# Designing a minibinder for an Entomospira PRD domain-containing protein

A methionine sits on a helix of this binding site, with a histidine one turn before it and an arginine one turn after. The target is a PRD domain-containing protein from Entomospira, possibly just one domain of it, and the binder is a helical minibinder of 93 residues.

Target sequence: MEKTLLKIQELESTSQQSYQFICSVRDHIGYLLGGSQSEIFLMHLTMAHVRQERQDSIIPPIPTVIKAEIEKEANYTLAKNLCQEILGLSHVSWHENELDYLHAHLVVLLS

Starting binder: MSKKLSKKEKEELLEELVDLYDEAQKDPENGYKKLEKKILENPDEVKQVLLDYIEEAMEAKRKNSYGSFEDEIKMDKADFILTYKMIVIKLKQ

The predicted pose of the binder on its target:
Amino acid sequence: MEKTLLKIQELESTSQQSYQFICSVRDHIGYLLGGSQSEIFLMHLTMAHVRQERQDSIIPPIPTVIKAEIEKEANYTLAKNLCQEILGLSHVSWHENELDYLHAHLVVLLS
Amino acid sequence: MSKKLSKKEKEELLEELVDLYDEAQKDPENGYKKLEKKILENPDEVKQVLLDYIEEAMEAKRKNSYGSFEDEIKMDKADFILTYKMIVIKLKQ
């Protein structure tokens, strides 16, 4: 966990606000972040937050076949609720295309 | 221990993964089978190659002024492939 946070802090694209957001997410859902998949999630979340800050690109929608797989999971509603809690930890406006990727990550982390 | 890949081997795996993703986009109902197989054969190597690439891309050298349009697209693809890897490994048996 701390190695991943140090790496994120050192990346040039990571603003101070993005790093603070990732630390807030660690504090909020740290109980989910002990596994090997947390590095992938935190990196994705960093990229997503930087995209909102820069507003210079829009991530394409997740492929519908993948979205359908995620929506079938028993923890999908819990993942959606947790997603909203995480998004609320930052003041940025979140593009709607970001949501399904975050839902996918959270479904995996909750599983 | 997972295998350590040379710089050349990492670049080759990255390009193969991106090519498999591009193929999958053309037939999304069936096209992900090859990408899934590649991920399952080399899960640690796939994780490392894609994370290394994303980290390299997030250094300021690629984000100053005008990041290359091609580099932005490739970074988004790498990120998606990592997301798909998580799905394959954890949710698909």

All structures and outcomes were computed, not measured. Every mutation below is in the binder, and each mutant was compared with the best design so far, initially the starting one.

## 1. Phe80Trp and Thr83Ile

With Phe80Trp and Thr83Ile, predicted binding was strongly disfavoured. In helix 4, tryptophan kept phenylalanine's contacts with target Pro63 and Tyr101 and added a hydrogen bond to the latter. Isoleucine, lacking a hydroxyl, lost threonine's hydrogen bond to target His105, which may have outweighed that gain.

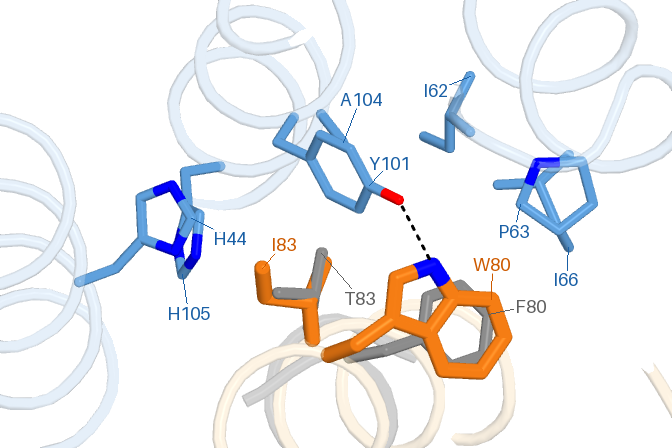
Phe80Trp and Thr83Ile near target Pro63, Tyr101 and His105, with old side chains gray, new ones orange and target residues blue. Throughout, dashed lines are the polar contacts of just the one model drawn; the discussion ignores those that don't recur across predictions.

## 2. Leu82Phe and Leu91Tyr

Leu82Phe with Leu91Tyr was classed as sharply affinity-reducing in the prediction. Position 82 still met target Ile40. Tyr91 hydrogen-bonded to target Glu73 but gave up leucine's contacts with target Val107 and Val108, perhaps a poor exchange. Binder Lys47 also lost its hold on the target.

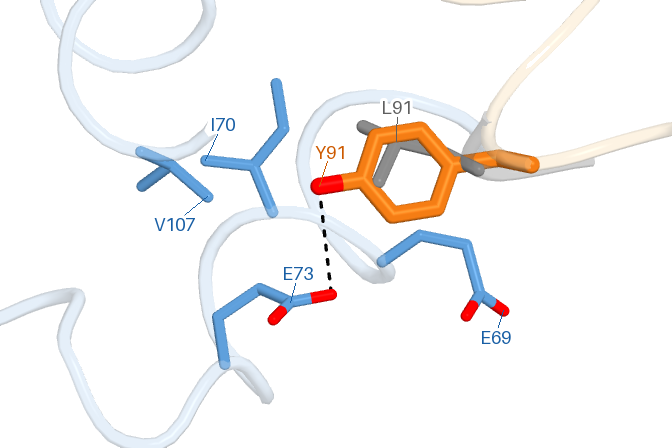
Leu91Tyr near target Glu73 and Val107, with the old binder laid onto the new pose.

## 3. Ile54Arg and Lys90Arg

For Ile54Arg and Lys90Arg, the predicted outcome was a large loss of affinity. Binder Ile54, in helix 3, had lain against target Met43 and Met47, whereas arginine reached only Met43, possibly because a charged group suits that greasy surface poorly. Position 90 lost contact with target Gln37.

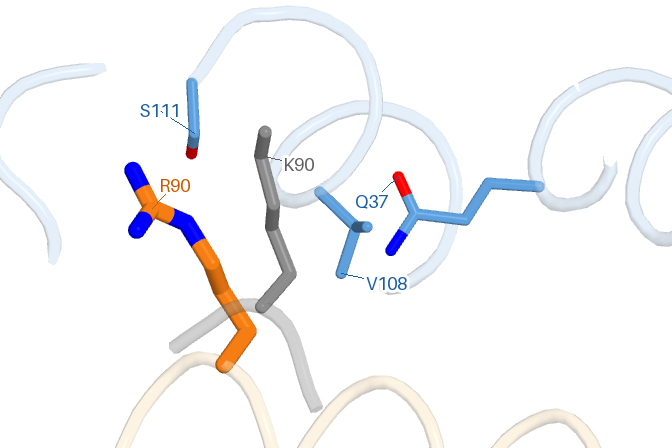
Lys90Arg beside target Gln37, Val108 and Ser111.

## 4. Glu55Asp and Lys92Asn

The modelled affinity of Glu55Asp with Lys92Asn came out far behind. The shorter Asp55 kept the salt bridge to target Lys7, but neutral Asn92 could not replace lysine's bridge to target Glu69. The binder also shifted, so the damage may have spread beyond that charge pair.

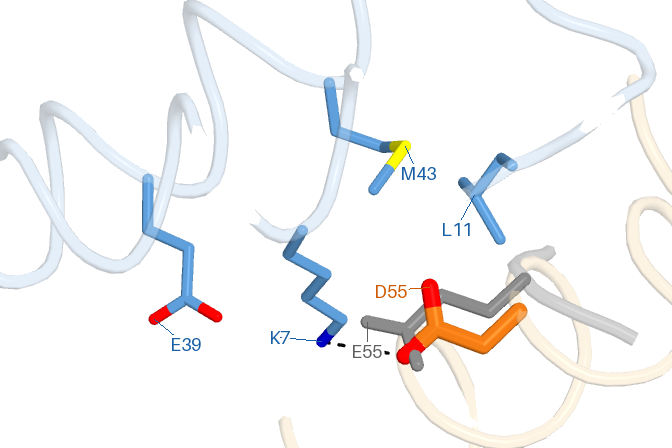
Glu55Asp near target Lys7 and Glu39.

## 5. Asp79Glu and Met86Ala

Carrying Asp79Glu and Met86Ala, the binder was predicted to interact much more weakly. Glu79 traded aspartate's hydrogen bond with target His44 for a salt bridge to target Arg51. Met86 had spanned target Gln37, Ile40, His105 and Val108, a surface alanine only grazed. Either loss could have been responsible.

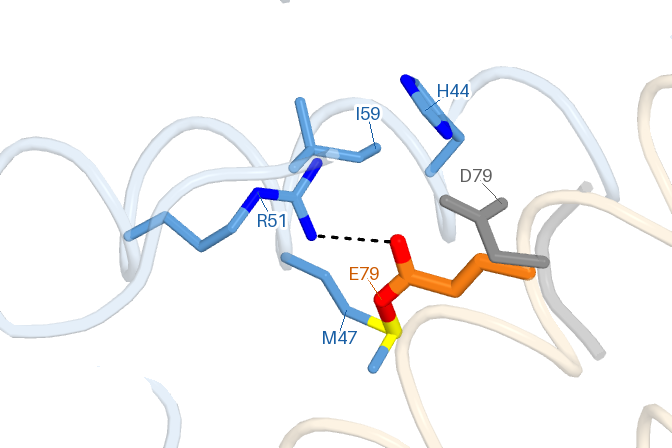
Asp79Glu among target His44, Met47 and Arg51.

## 6. Met58Glu and Leu82Ser

Under Met58Glu and Leu82Ser, the modelled interaction was heavily disfavoured, and the binder could not be placed reliably. Met58 had touched target Leu11, Ser13 and Met47, and Leu82 had touched target Ile40. Putting polar groups against these largely hydrophobic surfaces was the likely problem.

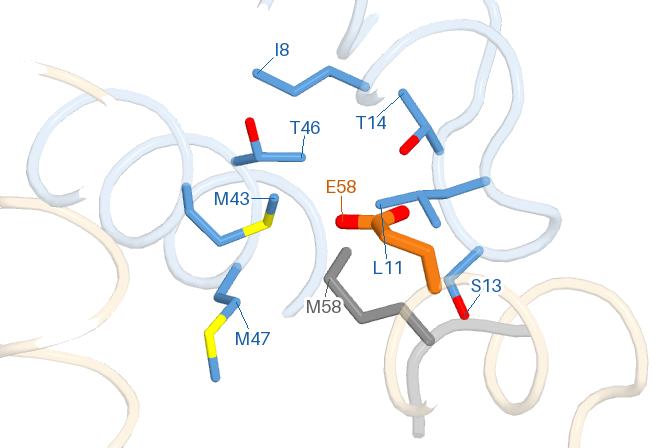
Met58Glu near target Leu11, Ser13 and Met47, with the mutant laid onto the earlier design's pose.

## 7. Met58Phe and Phe80Trp

The prediction classed Met58Phe with Phe80Trp as affinity-reducing. Phe58 retained target Leu11 and Met47 but lost the hydrogen bonds that Met58's backbone had made with target Ser13. Trp80 still touched target Pro63 and Tyr101, this time without a hydrogen bond, so its extra bulk bought no new contact.

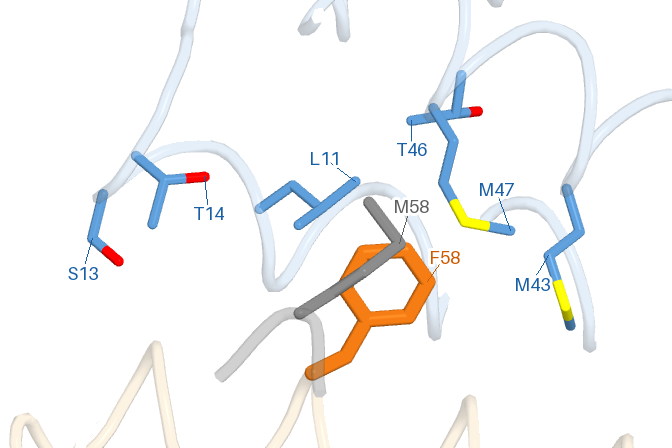
Met58Phe beside target Leu11, Ser13 and Met47.

## 8. Tyr66Glu and Asp76Leu

For Tyr66Glu and Asp76Leu, the predicted outcome was a gain of affinity, and both were carried forward. Binder loop position 66 made no lasting target contact before or after. In helix 4, Asp76 had only brushed target Arg51, while leucine settled against it. An arginine's long stem can accept a hydrophobic partner, which may explain the gain, though neither mutation was tested alone.

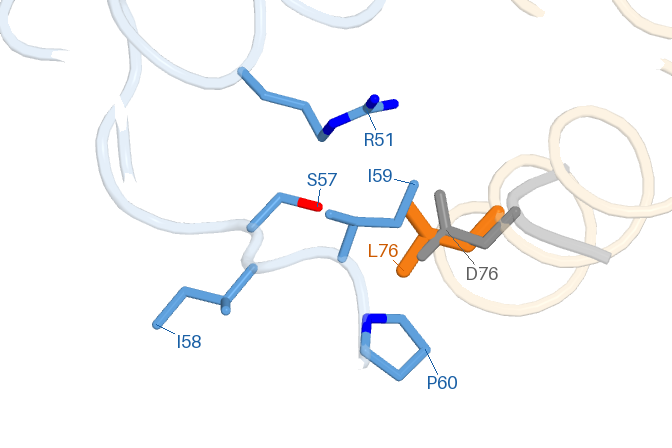
Asp76Leu near target Arg51, Ile59 and Pro60.

## 9. Lys61Tyr and Lys90Asp

With Lys61Tyr and Lys90Asp, predicted affinity fell far behind the best design so far. Tyr61 replaced a positive charge near target Arg54 with a hydrogen bond to it, and touched target Val50. Asp90, however, lost lysine's contacts with target Val108 and Ser111, and the binder moved. Position 90 looked the likelier culprit.

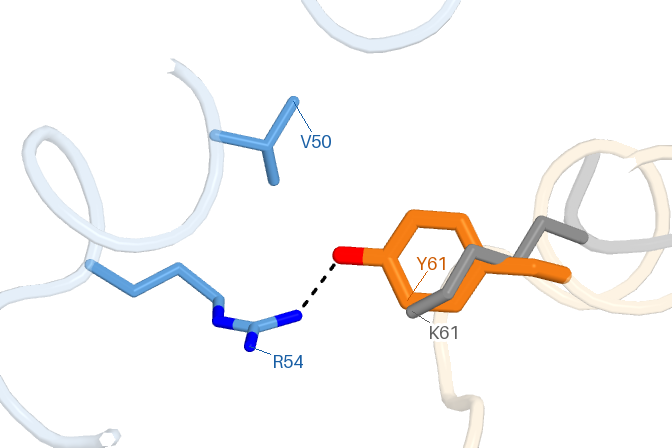
Lys61Tyr beside target Val50 and Arg54, with the old binder laid onto the new pose.

## 10. Tyr32Arg and Met58Phe

Carrying Tyr32Arg and Met58Phe, the binder formed a stronger predicted interaction, and both mutations were kept. In helix 2, Tyr32 had only skimmed target Pro63 and Ile66, whereas arginine lay along target Val65 and Ile66. Phe58 left target Ser13 and Met47 to sit among target Lys7, Ile8, Leu11 and Met43.

The pose shifted too. Binder Lys47 and Leu51 let go of target Glu39, while helix 1 came in, with binder Tyr21 and Ala24 against target Pro63 and Tyr21 hydrogen-bonded to target Tyr101. Met58Phe had been part of a losing pair in mutant 7, so its value apparently depended on context.

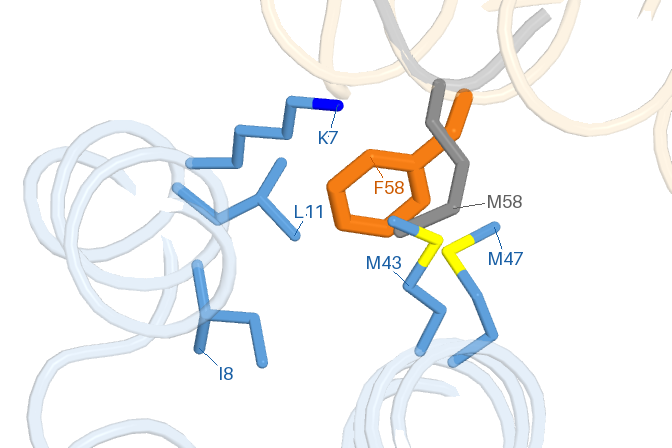
Met58Phe among target Lys7, Ile8, Leu11 and Met43, with the old binder laid onto the new pose.

## 11. Asp79Glu and Thr83Ile

Asp79Glu with Thr83Ile left the predicted interaction disfavoured. Asp79 had by now been hydrogen-bonding to target His44 and His105, and glutamate kept only the His44 bond. Ile83 gained target Val108 but lost threonine's hydrogen bond to target Gln37. The added packing seemingly did not repay the lost polar contacts.

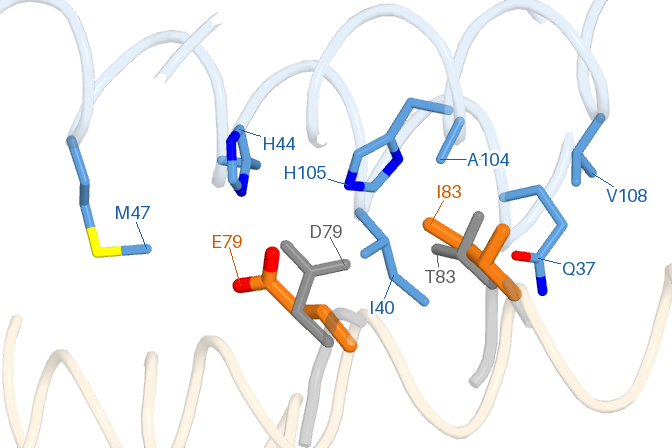
Asp79Glu and Thr83Ile near target Gln37, His44, His105 and Val108.

## 12. Lys61Tyr and Ser65Pro

Lys61Tyr with Ser65Pro was classed as affinity-enhancing in the prediction and became the best design so far. Tyr61 kept lysine's contact with target Met47, added target Leu11 and removed the like charge near target Arg54. In the binder's loop, Ser65 had made no steady contact, but Pro65 hydrogen-bonded to that arginine through its backbone. Charge relief and a stiffer loop may both have helped.

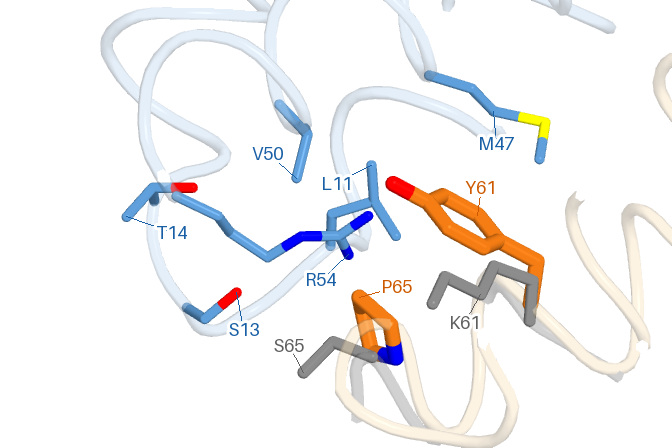
Lys61Tyr and Ser65Pro near target Leu11, Met47 and Arg54.

## 13. Tyr21Arg and Glu29Arg

For Tyr21Arg and Glu29Arg, the prediction was a large loss of affinity, with no trustworthy binding pose. Glu29 had hardly reached target Val65, but Tyr21 had rested against target Pro63 and hydrogen-bonded to target Tyr101. Aromatic rings pair well with proline, so losing the tyrosine was plausibly the greater cost.

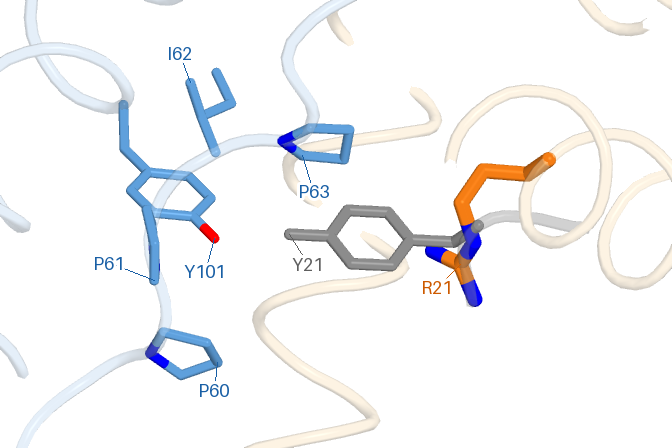
Tyr21Arg beside target Pro63 and Tyr101.

## 14. Tyr61Phe and Thr83Gln

The predicted affinity of Tyr61Phe with Thr83Gln came out about even, and neither was kept. Phe61 stayed on target Met47 and exchanged target Leu11 for Val50. Gln83 kept threonine's contact with target Ala104, touched target His105 and hydrogen-bonded to target Gln37. Unless the effects cancelled, position 61 did not need its hydroxyl and position 83 tolerated a longer polar residue.

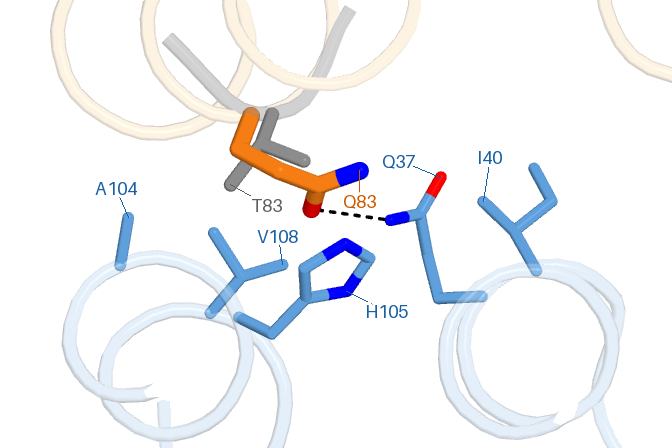
Thr83Gln among target Gln37, Ala104 and His105.

## 15. Leu76Phe and Leu82Ala

Carrying Leu76Phe and Leu82Ala, the binder had a far weaker modelled interaction. Leu76 had lain against target Ile59 and Tyr101. Phenylalanine kept Ile59 but left Tyr101 for target His44 and Arg51, and binder Glu72 lost its packing against that arginine, suggesting crowding. Ala82 gave up only a faint contact with target Ile40.

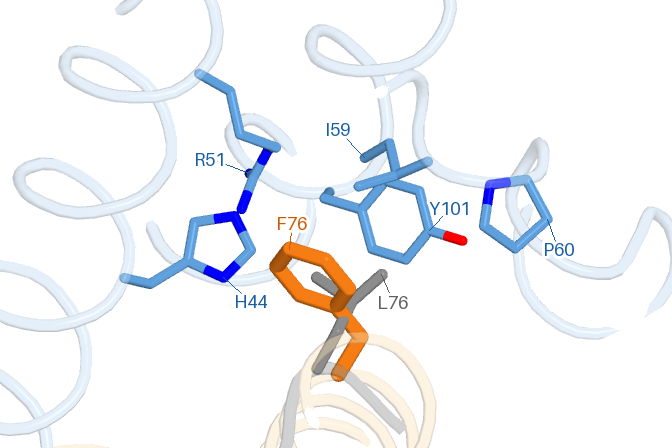
Leu76Phe among target His44, Arg51, Ile59 and Tyr101.

## 16. Ile73Phe and Met75Glu

Under Ile73Phe and Met75Glu, predicted binding was strongly disfavoured, and no dependable pose emerged. Ile73 had fitted against target Ile59 and Pro60, and Met75 against target Met47. The ring may have been too bulky for that target loop, or the carboxylate unwelcome beside the methionine.

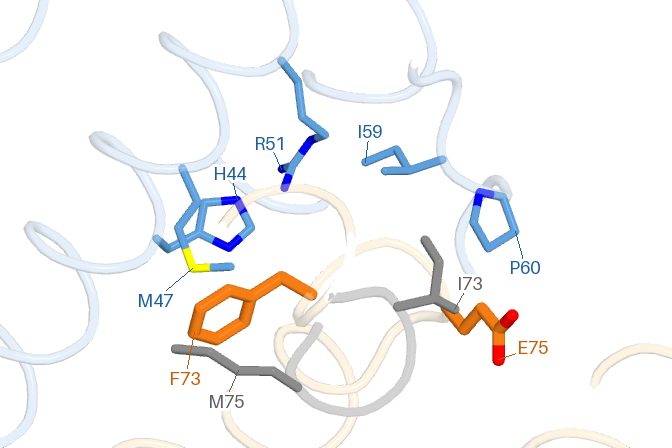
Ile73Phe and Met75Glu near target Met47, Ile59 and Pro60, with the mutant laid onto the earlier design's pose.

## 17. Glu72Leu and Ile87Pro

Glu72Leu with Ile87Pro was predicted to be sharply affinity-reducing. Leu72 still touched target Met47 and Arg51 but lost glutamate's salt bridges to target Arg51 and Arg54. Pro87 lost target Ile70 and, lacking a backbone NH, may have distorted helix 4. Binder helix 1 also lost contacts.

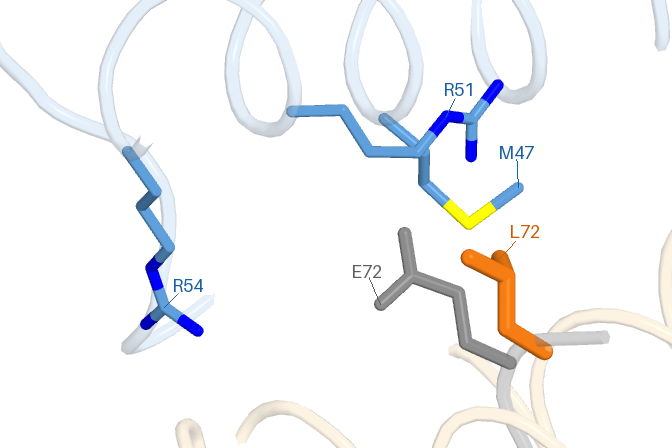
Glu72Leu beside target Met47, Arg51 and Arg54.

## 18. Arg62Met and Glu72Ala

For Arg62Met and Glu72Ala, the predicted outcome was a loss of affinity. Met62 kept target Lys7 and Leu11 and added target Ile8, but lost arginine's salt bridge to target Glu10 and its hydrogen bond to the Lys7 backbone. Ala72 forfeited the bridges to target Arg51 and Arg54. As in mutant 17, those charge pairs appeared to matter.

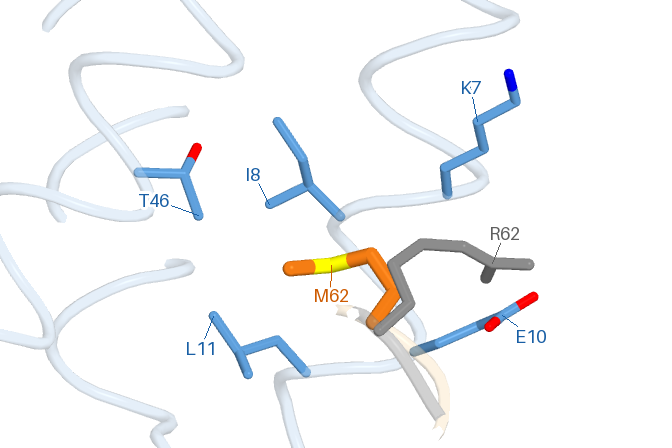
Arg62Met beside target Lys7, Ile8, Glu10 and Leu11.

## The final design and what the target wants

The overall best was mutant 12, carrying Tyr32Arg, Met58Phe, Lys61Tyr, Ser65Pro, Tyr66Glu and Asp76Leu. It was predicted to bind far better than the starting design, with a confidently modelled interface.

Final binder: MSKKLSKKEKEELLEELVDLYDEAQKDPENGRKKLEKKILENPDEVKQVLLDYIEEAFEAYRKNPEGSFEDEIKMLKADFILTYKMIVIKLKQ

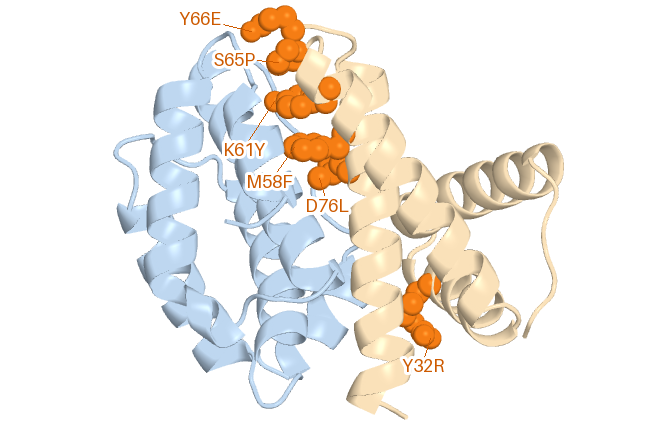
The final complex, with the target pale blue, the binder pale orange and the side chains that differ from the start as orange spheres.

Because mutations came in pairs, preferences at single positions are inferences. The predictions favoured a hydrophobic centre, with aromatic rings at binder positions 58 and 61, plus Met75, covering target Ile8, Leu11, Met43 and Met47. Aliphatic Ile73 and Leu76 suited target Ile59, while binder Phe80 and Ile87 covered target Ile70 and its neighbours. Binder Tyr21 paired with target Pro63 and Tyr101.

Around that centre, the predictions favoured matched polar groups: binder Glu72 facing target Arg51 and Arg54, Arg62 facing target Glu10, Arg32 facing target Glu69, and a short Asp79 between target His44 and His105. At binder position 83, threonine or glutamine fared better than isoleucine.

They argued against acids at binder positions 58 and 75, larger side chains at 73, 76 and 80, replacing Leu82, proline inside helix 4, and giving up salt bridges for extra hydrophobic contact.